Scientist: The target is a GNAT family acetyltransferase from Roseburia: MIQRKDLFSIPFYNKTQYTGSNLGMRYRIEKHVEDDSTTLLATWWPGPYCFTATPDEQKKTNTFEYSDEGIGQACDWLNQVYTENADLFKTVPI

The starting nanobody, numbered sequentially along its chain, is: QVQLVESGGGMVQPGGSLRLSCAASGFTFSDHAMSWVRRAPGKGPEWVSTINRSGHMYSYAESVEGRFTISRDNAKNTLYLQMNSLKPEDTALYYCAKEVGYTEYHVEYYWGQGTQVTVSS

The predicted pose of the binder on its target:
């Protein structure tokens, strides 16, 4: 399972996006700016390919508040996705 | 006392590969995010890559993505940077950097002495 303390704090996302993995599930967390709002964008997909090499139809996205609390909510969401789709992720080549 | 000792630099032709290592001591290595930063001649520091404490989350500067791979071995207290398809613009002094703290807007780092990478065209 993904630990909240492994997901970096807001100052890291001010600089760049980050990609991670939890076994067969890959994910990306990033600052997302639309016109006049800032949110935290989290995306997951089944591996083994990187974000740019993975077809868009395999990527699933959600948004959260751009704050430490929002990162915690993204962590909970990614862990829920992993748990609910464990059979899918176990078949992914690493 | 925190110590970071970089090694593995050298001279290589364009298209070549090098693997940098950073031996860490004086702190619990597995509790800290680690980064590589480089300084080209006549330029300021440029962030290269960051890896989280478990090694499962990372990011790269756009200029090196697809060519460089950051990794760590927490059992050996060692950070690595595998550099492939090297270009003359990769010539720089490469530093291992340890996260030491942060505010809402800034991450603070401690760095080693660096290891020189020279890619001659």
């Amino acid at each position: 399972m993904i630990q909240r303390k492994d997901l970096f704090s807001i100052p890291f996302y001010n600089k760049t996006q980050y990609t991670g993995s939890n076994l067969g599930m890959r994910y990306r967390i990033e600052k997302h700016v639309e016109d006049d709002s800032t949110t935290l964008l989290a995306t997951w997909w089944p591996g083994p390919y990187c974000f740019t090499a993975t077809p868009d139809e395999q990527k699933k996205t959600n948004t959260f508040e751009y704050s430490d609390e929002g990162i915690g909510q993204a962590c909970d969401w990614l862990n829920q996705v992993y748990t609910e789709n464990a059979d899918l992720f176990k078949t992914v080549p690493i | 006392q925190v110590q970071l000792v970089e090694s593995g630099g050298g001279m290589v032709q364009p298209g070549g590969s090098l693997r940098l290592s950073c031996a860490a001591s004086g702190f619990t290595f597995s509790d800290h995010a680690m980064s590589w930063v480089r300084r080209a001649p006549g330029k300021g520091p440029e962030w290269v890559s960051t890896i989280n404490r478990s090694g499962h989350m990372y990011s790269y500067a756009e200029s090196v993505e697809g060519r460089f791979t950051i990794s760590r071995d927490n059992a050996k207290n060692t950070l690595y940077l595998q550099m492939n398809s090297l270009k003359p613009e990769d010539t720089a002094l490469y530093y291992c950097a340890k996260e030491v703290g942060y505010t809402e807007y800034h991450v603070e780092y401690y760095w080693g002495q660096g290891t020189q990478v020279t890619v001659s065209s």

Colleague: All structures and binding effects here are computed, not measured, and may be mistaken.

Scientist: What does S59T/E104D do to the nanobody?

Colleague: It brings a large predicted loss. Binder S59, in CDR2, hydrogen-bonds to target T16 and the Q17 backbone and rests against Y18, while binder E104, in CDR3, only grazes the target. The mutant has no reliable modelled placement. Threonine's extra methyl may crowd a snug polar site, though the two replacements aren't separated.

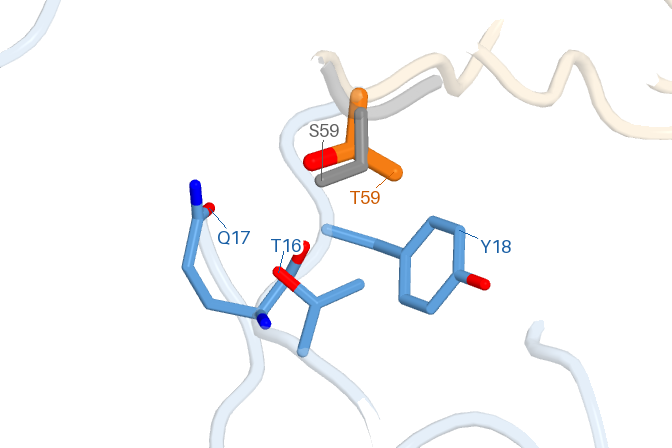
S59T overlaid on the earlier pose by target T16, Q17 and Y18, with the old side chain gray, the new orange and the target blue. Each close-up shows one of several predicted models, with close polar atoms joined by dashes; only those that persist from model to model count as bonds in the text.

Scientist: How does M57G/E104K compare with the start, our reference?

Colleague: It ranks far lower. Binder M57 lies in a largely hydrophobic pocket formed by target L7, F8, Y13, Y18, G20, Y27 and I29. Glycine would empty that pocket and loosen the backbone, a likelier cause than the peripheral charge reversal, but the mutant's structure is too uncertain to confirm it.

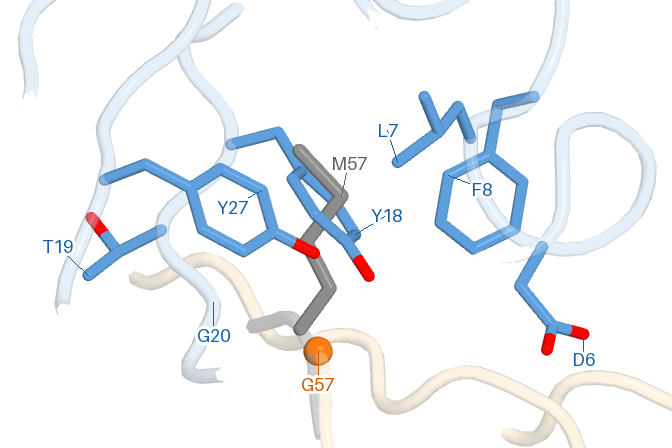
M57G among target L7, F8, Y18, G20 and Y27.

Scientist: And E104Y/Y105D?

Colleague: Computed binding is about unchanged, so the reference stays. Both original side chains merely brush the target near P11 and N14, and neither new one makes a lasting contact. This stretch of CDR3 seems to accept quite different chemistry.

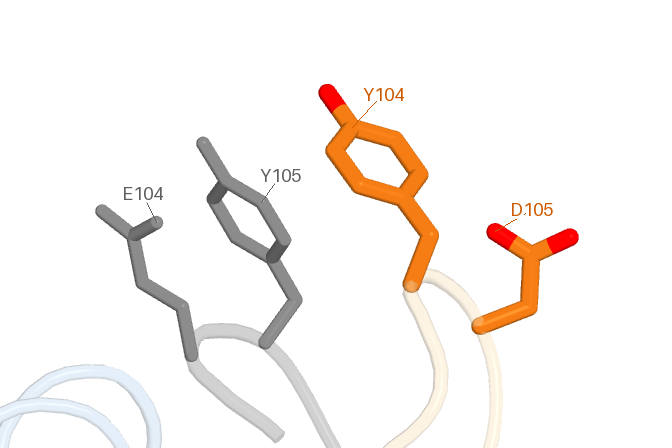
E104Y/Y105D, with the old binder superimposed on the new pose and no target residue close enough to draw.

Scientist: What about S59N/Y102A?

Colleague: That comes out behind in the prediction, with no dependable pose. Asparagine may be too long to reproduce serine's hydrogen bonds to target T16 and Q17. Alanine also removes the tyrosine that hydrogen-bonds to target S9 and lies against P11. Either could contribute.

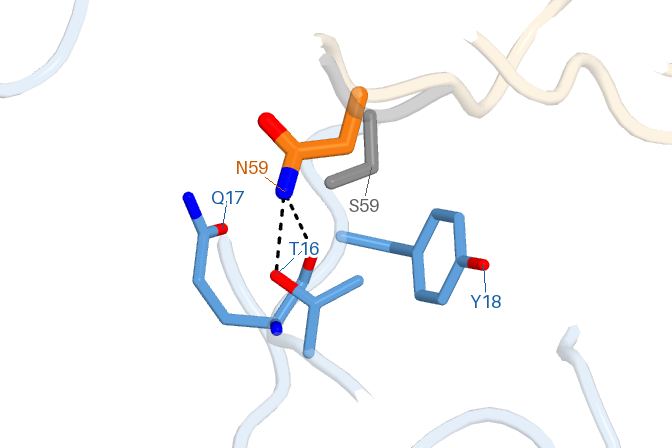
S59N beside target T16, Q17 and Y18.

Scientist: What happens with S54N/H106D?

Colleague: Computed binding goes up, and this mutant becomes the reference. Binder S54 scarcely reaches target D6, whereas the longer asparagine presses against it and forms a hydrogen bond, as suits an amide facing a carboxylate. Binder position 106 still only skims target P11.

Elsewhere, binder A33 gains contact with target F12, and binder R53 hydrogen-bonds to the target's K5 backbone. Binder Y58 trades packing against target T19 for a hydrogen bond to R26. The asparagine is a plausible contributor, but the gain belongs to the pair.

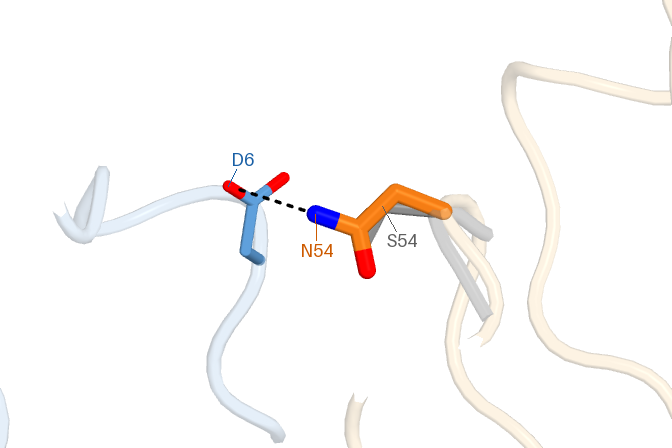
S54N next to target D6.

Scientist: From there, how does N52L/D106I fare?

Colleague: It falls far behind in the prediction and cannot be placed with confidence. Binder N52 hydrogen-bonds to the target's D6 backbone and sits against F8. Leucine is similar in size but cannot make that bond, which probably matters more than binder D106's faint contact with target P11.

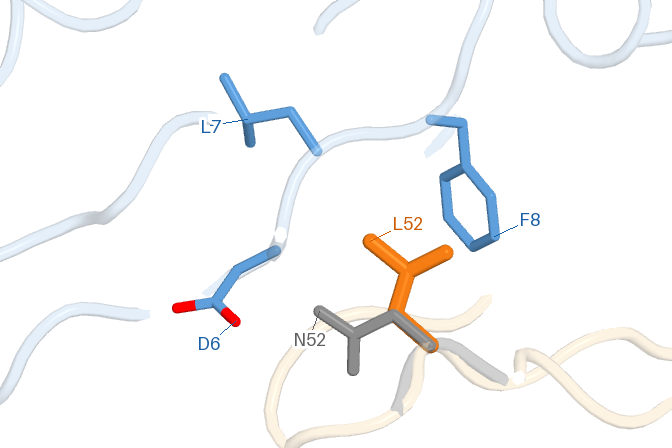
N52L overlaid on the earlier pose near target D6, L7 and F8.

Scientist: Where does R53P/Y58S rank?

Colleague: Far lower, with no trustworthy pose. Binder R53 lies along target K5 and bonds to its backbone, while binder Y58 pairs backbones with target T19 and hydrogen-bonds to R26. Proline could distort CDR2, and serine probably cannot match tyrosine's reach.

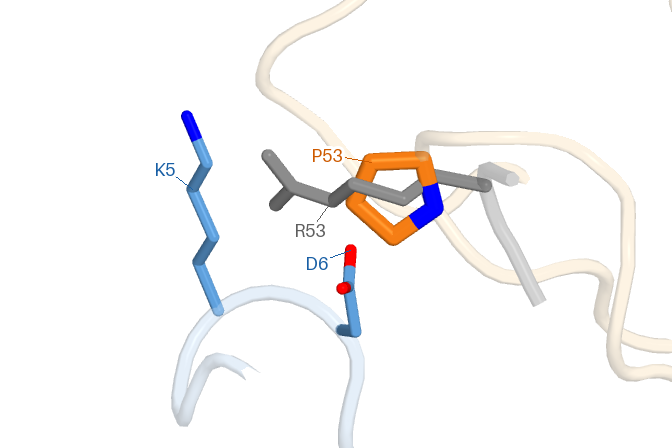
R53P beside target K5 and D6.

Scientist: What does T103G/Y105M do?

Colleague: It ranks about level and isn't carried forward. The original residues' glancing contacts around target P11 and N14 disappear. Binder V107 also loses its packing against target P11 and F12, which suggests that this contact is dispensable here.

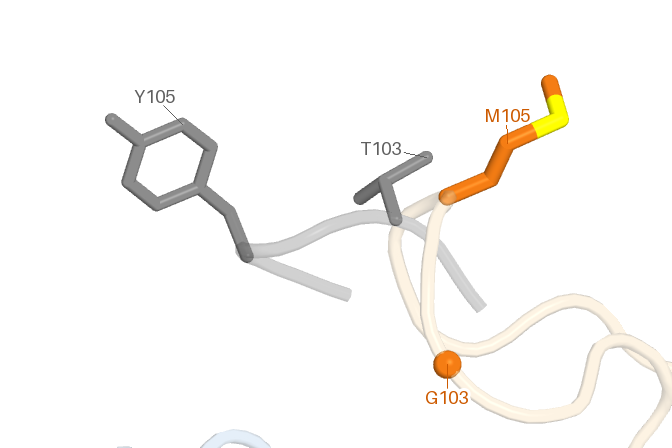
T103G/Y105M, with the old binder superimposed on the new pose and no target residue within drawing range.

Scientist: And A33H/Y102F?

Colleague: That gives a predicted gain and becomes the reference. In CDR1, binder H33 touches target F8 and F12 as alanine does, but offers those aromatic rings more surface. Binder F102 gives up tyrosine's contacts with target S9, including the hydrogen bond, and lies against P11 and F12. Both replacements plausibly suit this nonpolar patch, though their shares are unknown.

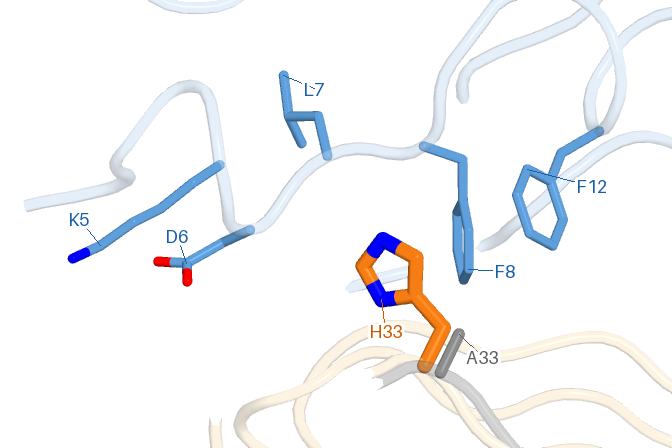
A33H near target F8 and F12.

Scientist: How about N52L/E104Y?

Colleague: Computed binding drops sharply, and no clear pose emerges. Binder E104 hardly meets target N14, and tyrosine there is tolerated in an earlier mutant. Suspicion therefore falls on N52L, which again removes the amide that bonds to the target's D6 backbone.

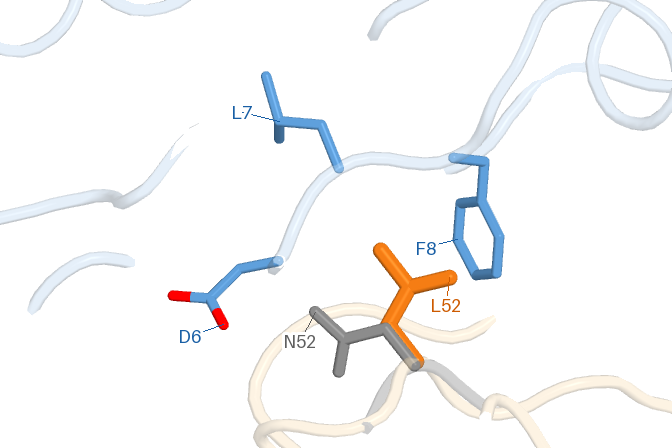
N52L superimposed on the earlier pose beside target D6, L7 and F8.

Scientist: What comes of F102V/T103N?

Colleague: The prediction is roughly a tie, so the reference stands. Binder V102 keeps contact with target P11 but loses F12, and binder position 103 grazes target P11 either way. A smaller hydrophobic side chain apparently suffices in place of the phenylalanine.

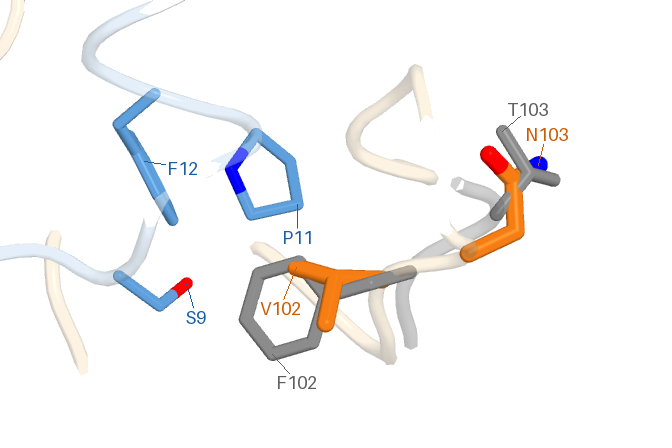
F102V/T103N by target S9, P11 and F12.

Scientist: And M57F/D106H?

Colleague: It ranks much lower. Phenylalanine touches the same pocket residues as methionine, but its rigid ring may fit less comfortably. In the current reference, binder D106 forms a salt bridge with target K15, which histidine loses. Binder H33 also stops packing against target F12, as does binder N54 against target D6, although binder Y58 gains packing against target T19.

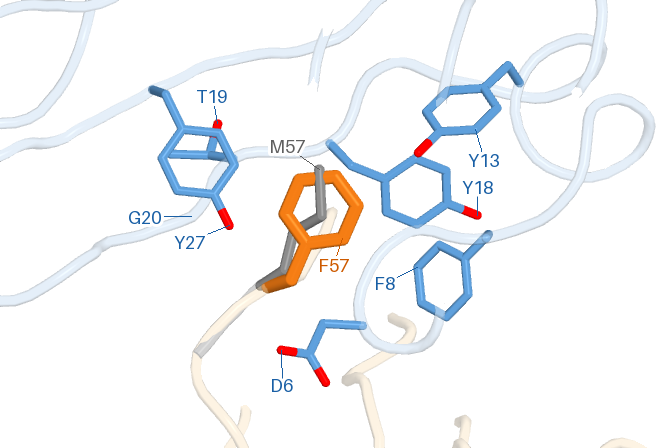
M57F among target F8, Y13, Y18 and Y27.

Scientist: What is the result for H56S/Y58L?

Colleague: A large predicted loss. Both positions keep their backbone hydrogen bonds, to target S21 and T19 respectively, but leucine cannot keep tyrosine's bond to target R26. Binder M57 also loses contact with target Y13 and T19, and binder N54 no longer nestles against target D6. Backbone pairing with the target strand seems insufficient without suitable side chains.

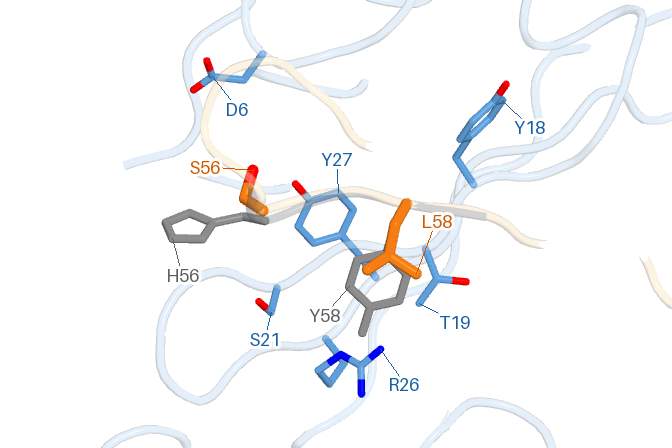
H56S/Y58L alongside target T19, S21 and R26.

Scientist: How does T50L/Y58N do?

Colleague: It comes out far behind in the prediction, its placement unresolved. Binder T50 fits against target F8 and Y18, where leucine may be too bulky. Asparagine at binder position 58 may also fall short of target R26, so the cause is ambiguous.

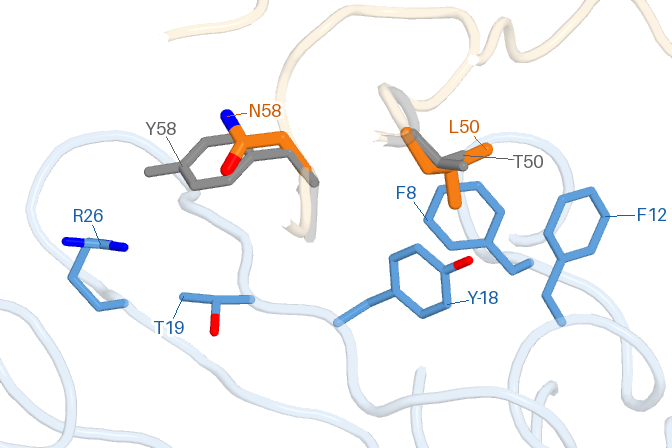
T50L/Y58N overlaid on the earlier pose near target F8, Y18, T19 and R26.

Scientist: What about M57F/T103F?

Colleague: Computed binding goes down steeply. Binder F57 retains the pocket contacts, binder position 103 loses only a marginal touch on target P11, and binder R53 even sheds a close like-charge approach to target K5. The contacts don't explain the loss. Since both M57F mutants fare poorly, the pocket may prefer methionine's flexible shape.

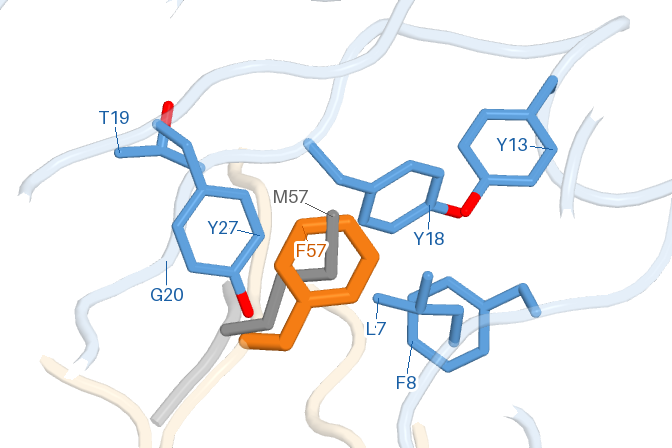
M57F surrounded by target L7, F8, Y13, Y18 and Y27.

Scientist: And N54E/F102Y?

Colleague: This mutant ranks far below the reference. Glutamate still touches target D6, but replaces asparagine's hydrogen bond with two neighboring negative charges. Binder Y102 contacts target S9 and P11 instead of P11 and F12. Because earlier references carry that tyrosine, charge repulsion seems the likelier main cause.

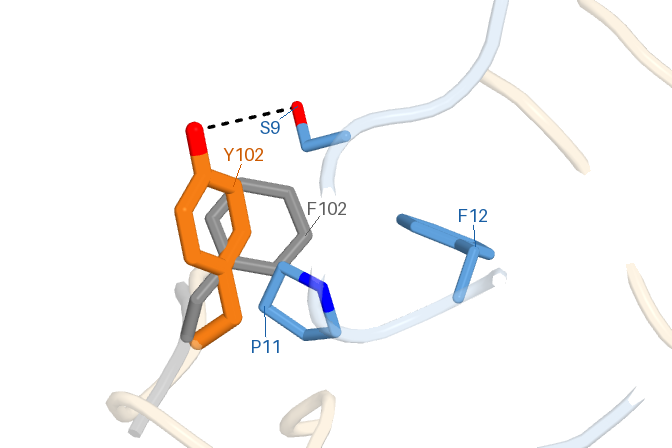
F102Y beside target S9, P11 and F12.

Scientist: What happens with H32D/M57S?

Colleague: The predicted loss is large, and the mutant has no convincing pose. Binder H32 makes no persistent target contact, while binder M57 fills the hydrophobic pocket. Small, polar serine would leave that space mostly vacant, as glycine would, though an indirect effect of H32D remains possible.

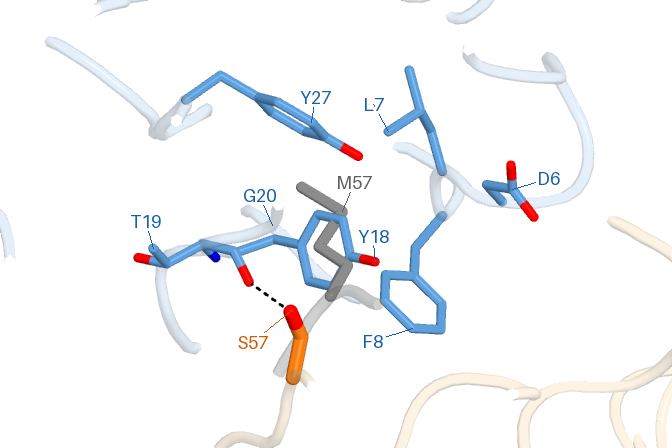
M57S among target L7, F8, Y18 and Y27.

Scientist: Where does Y58I/V107A land?

Colleague: Far behind in the prediction, without a reliable structure. Isoleucine's side chain cannot hydrogen-bond to target R26, and alanine offers less surface to target P11 and F12. An earlier mutant loses those valine contacts at no evident cost, which points toward Y58I.

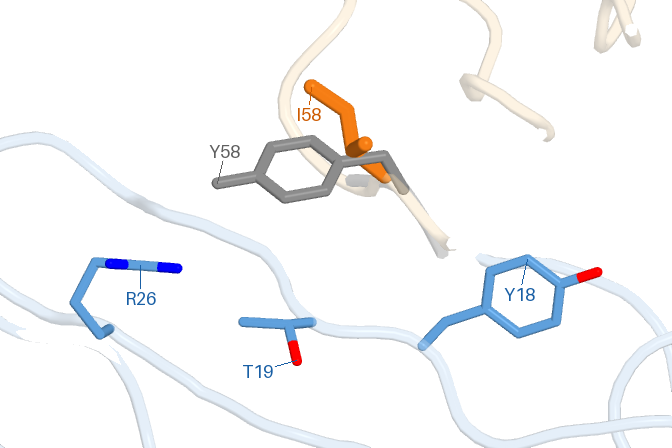
Y58I overlaid on the earlier pose by target Y18, T19 and R26.

Scientist: How does S59F/F102L compare?

Colleague: It ranks much lower, and its placement is uncertain. Binder S59 bonds to the target's Q17 backbone and lies against Y18, so phenylalanine would remove a hydrogen bond and probably clash. Leucine at binder position 102, facing target P11 and F12, is less suspect because valine is tolerated there.

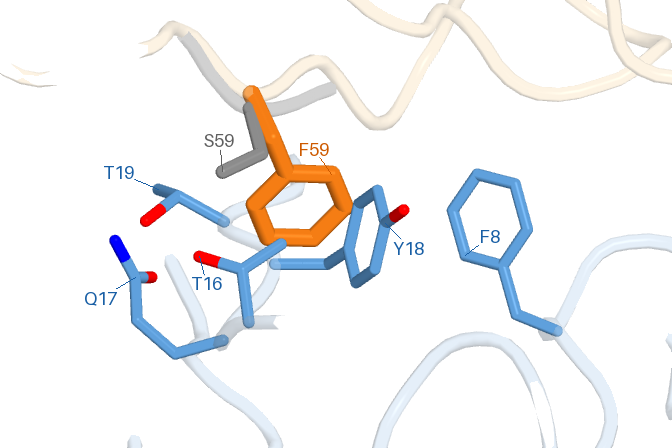
S59F superimposed on the earlier pose near target T16, Q17 and Y18.

Scientist: Which design is best overall?

Colleague: The one carrying A33H/S54N/Y102F/H106D. It ranks far higher than the start, with moderate confidence in its predicted interface. Its sequence is: QVQLVESGGGMVQPGGSLRLSCAASGFTFSDHHMSWVRRAPGKGPEWVSTINRNGHMYSYAESVEGRFTISRDNAKNTLYLQMNSLKPEDTALYYCAKEVGFTEYDVEYYWGQGTQVTVSS

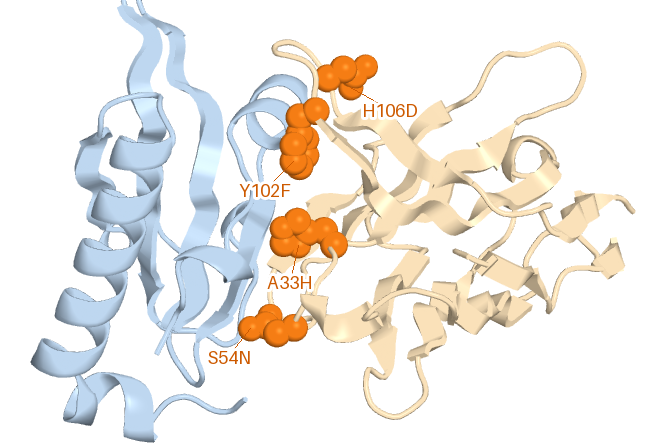
The final complex, with the target pale blue, the binder pale orange and side chains that differ from the start as orange spheres.

Scientist: So what does this target want from a binder?

Colleague: The predictions favor an interface carried by CDR2, although paired replacements make each position's preference an inference. At its center, flexible, hydrophobic M57 fills the pocket around target F8, Y18 and Y27. Binder H56 and Y58 pair with the target strand's backbone, and the tyrosine also bonds to target R26. Compact T50 and S59 on the binder suit the space beside target Y18, while the binder's N52 and N54 amides supply hydrogen bonds to target D6. Binder R53 adds a salt bridge to that aspartate.

Around this core, the predictions favor binder H33 against target F8 and F12, a hydrophobic residue at binder position 102 against target P11, and binder D106 opposite target K15. Binder positions 103 to 105 appear fairly permissive.

On the binder side, they disfavor tiny or aromatic residues at 57, anything tried that is larger than serine at 59, leucine at 50 or 52, proline at 53, a negative charge at 54, and giving up the tyrosine at 58.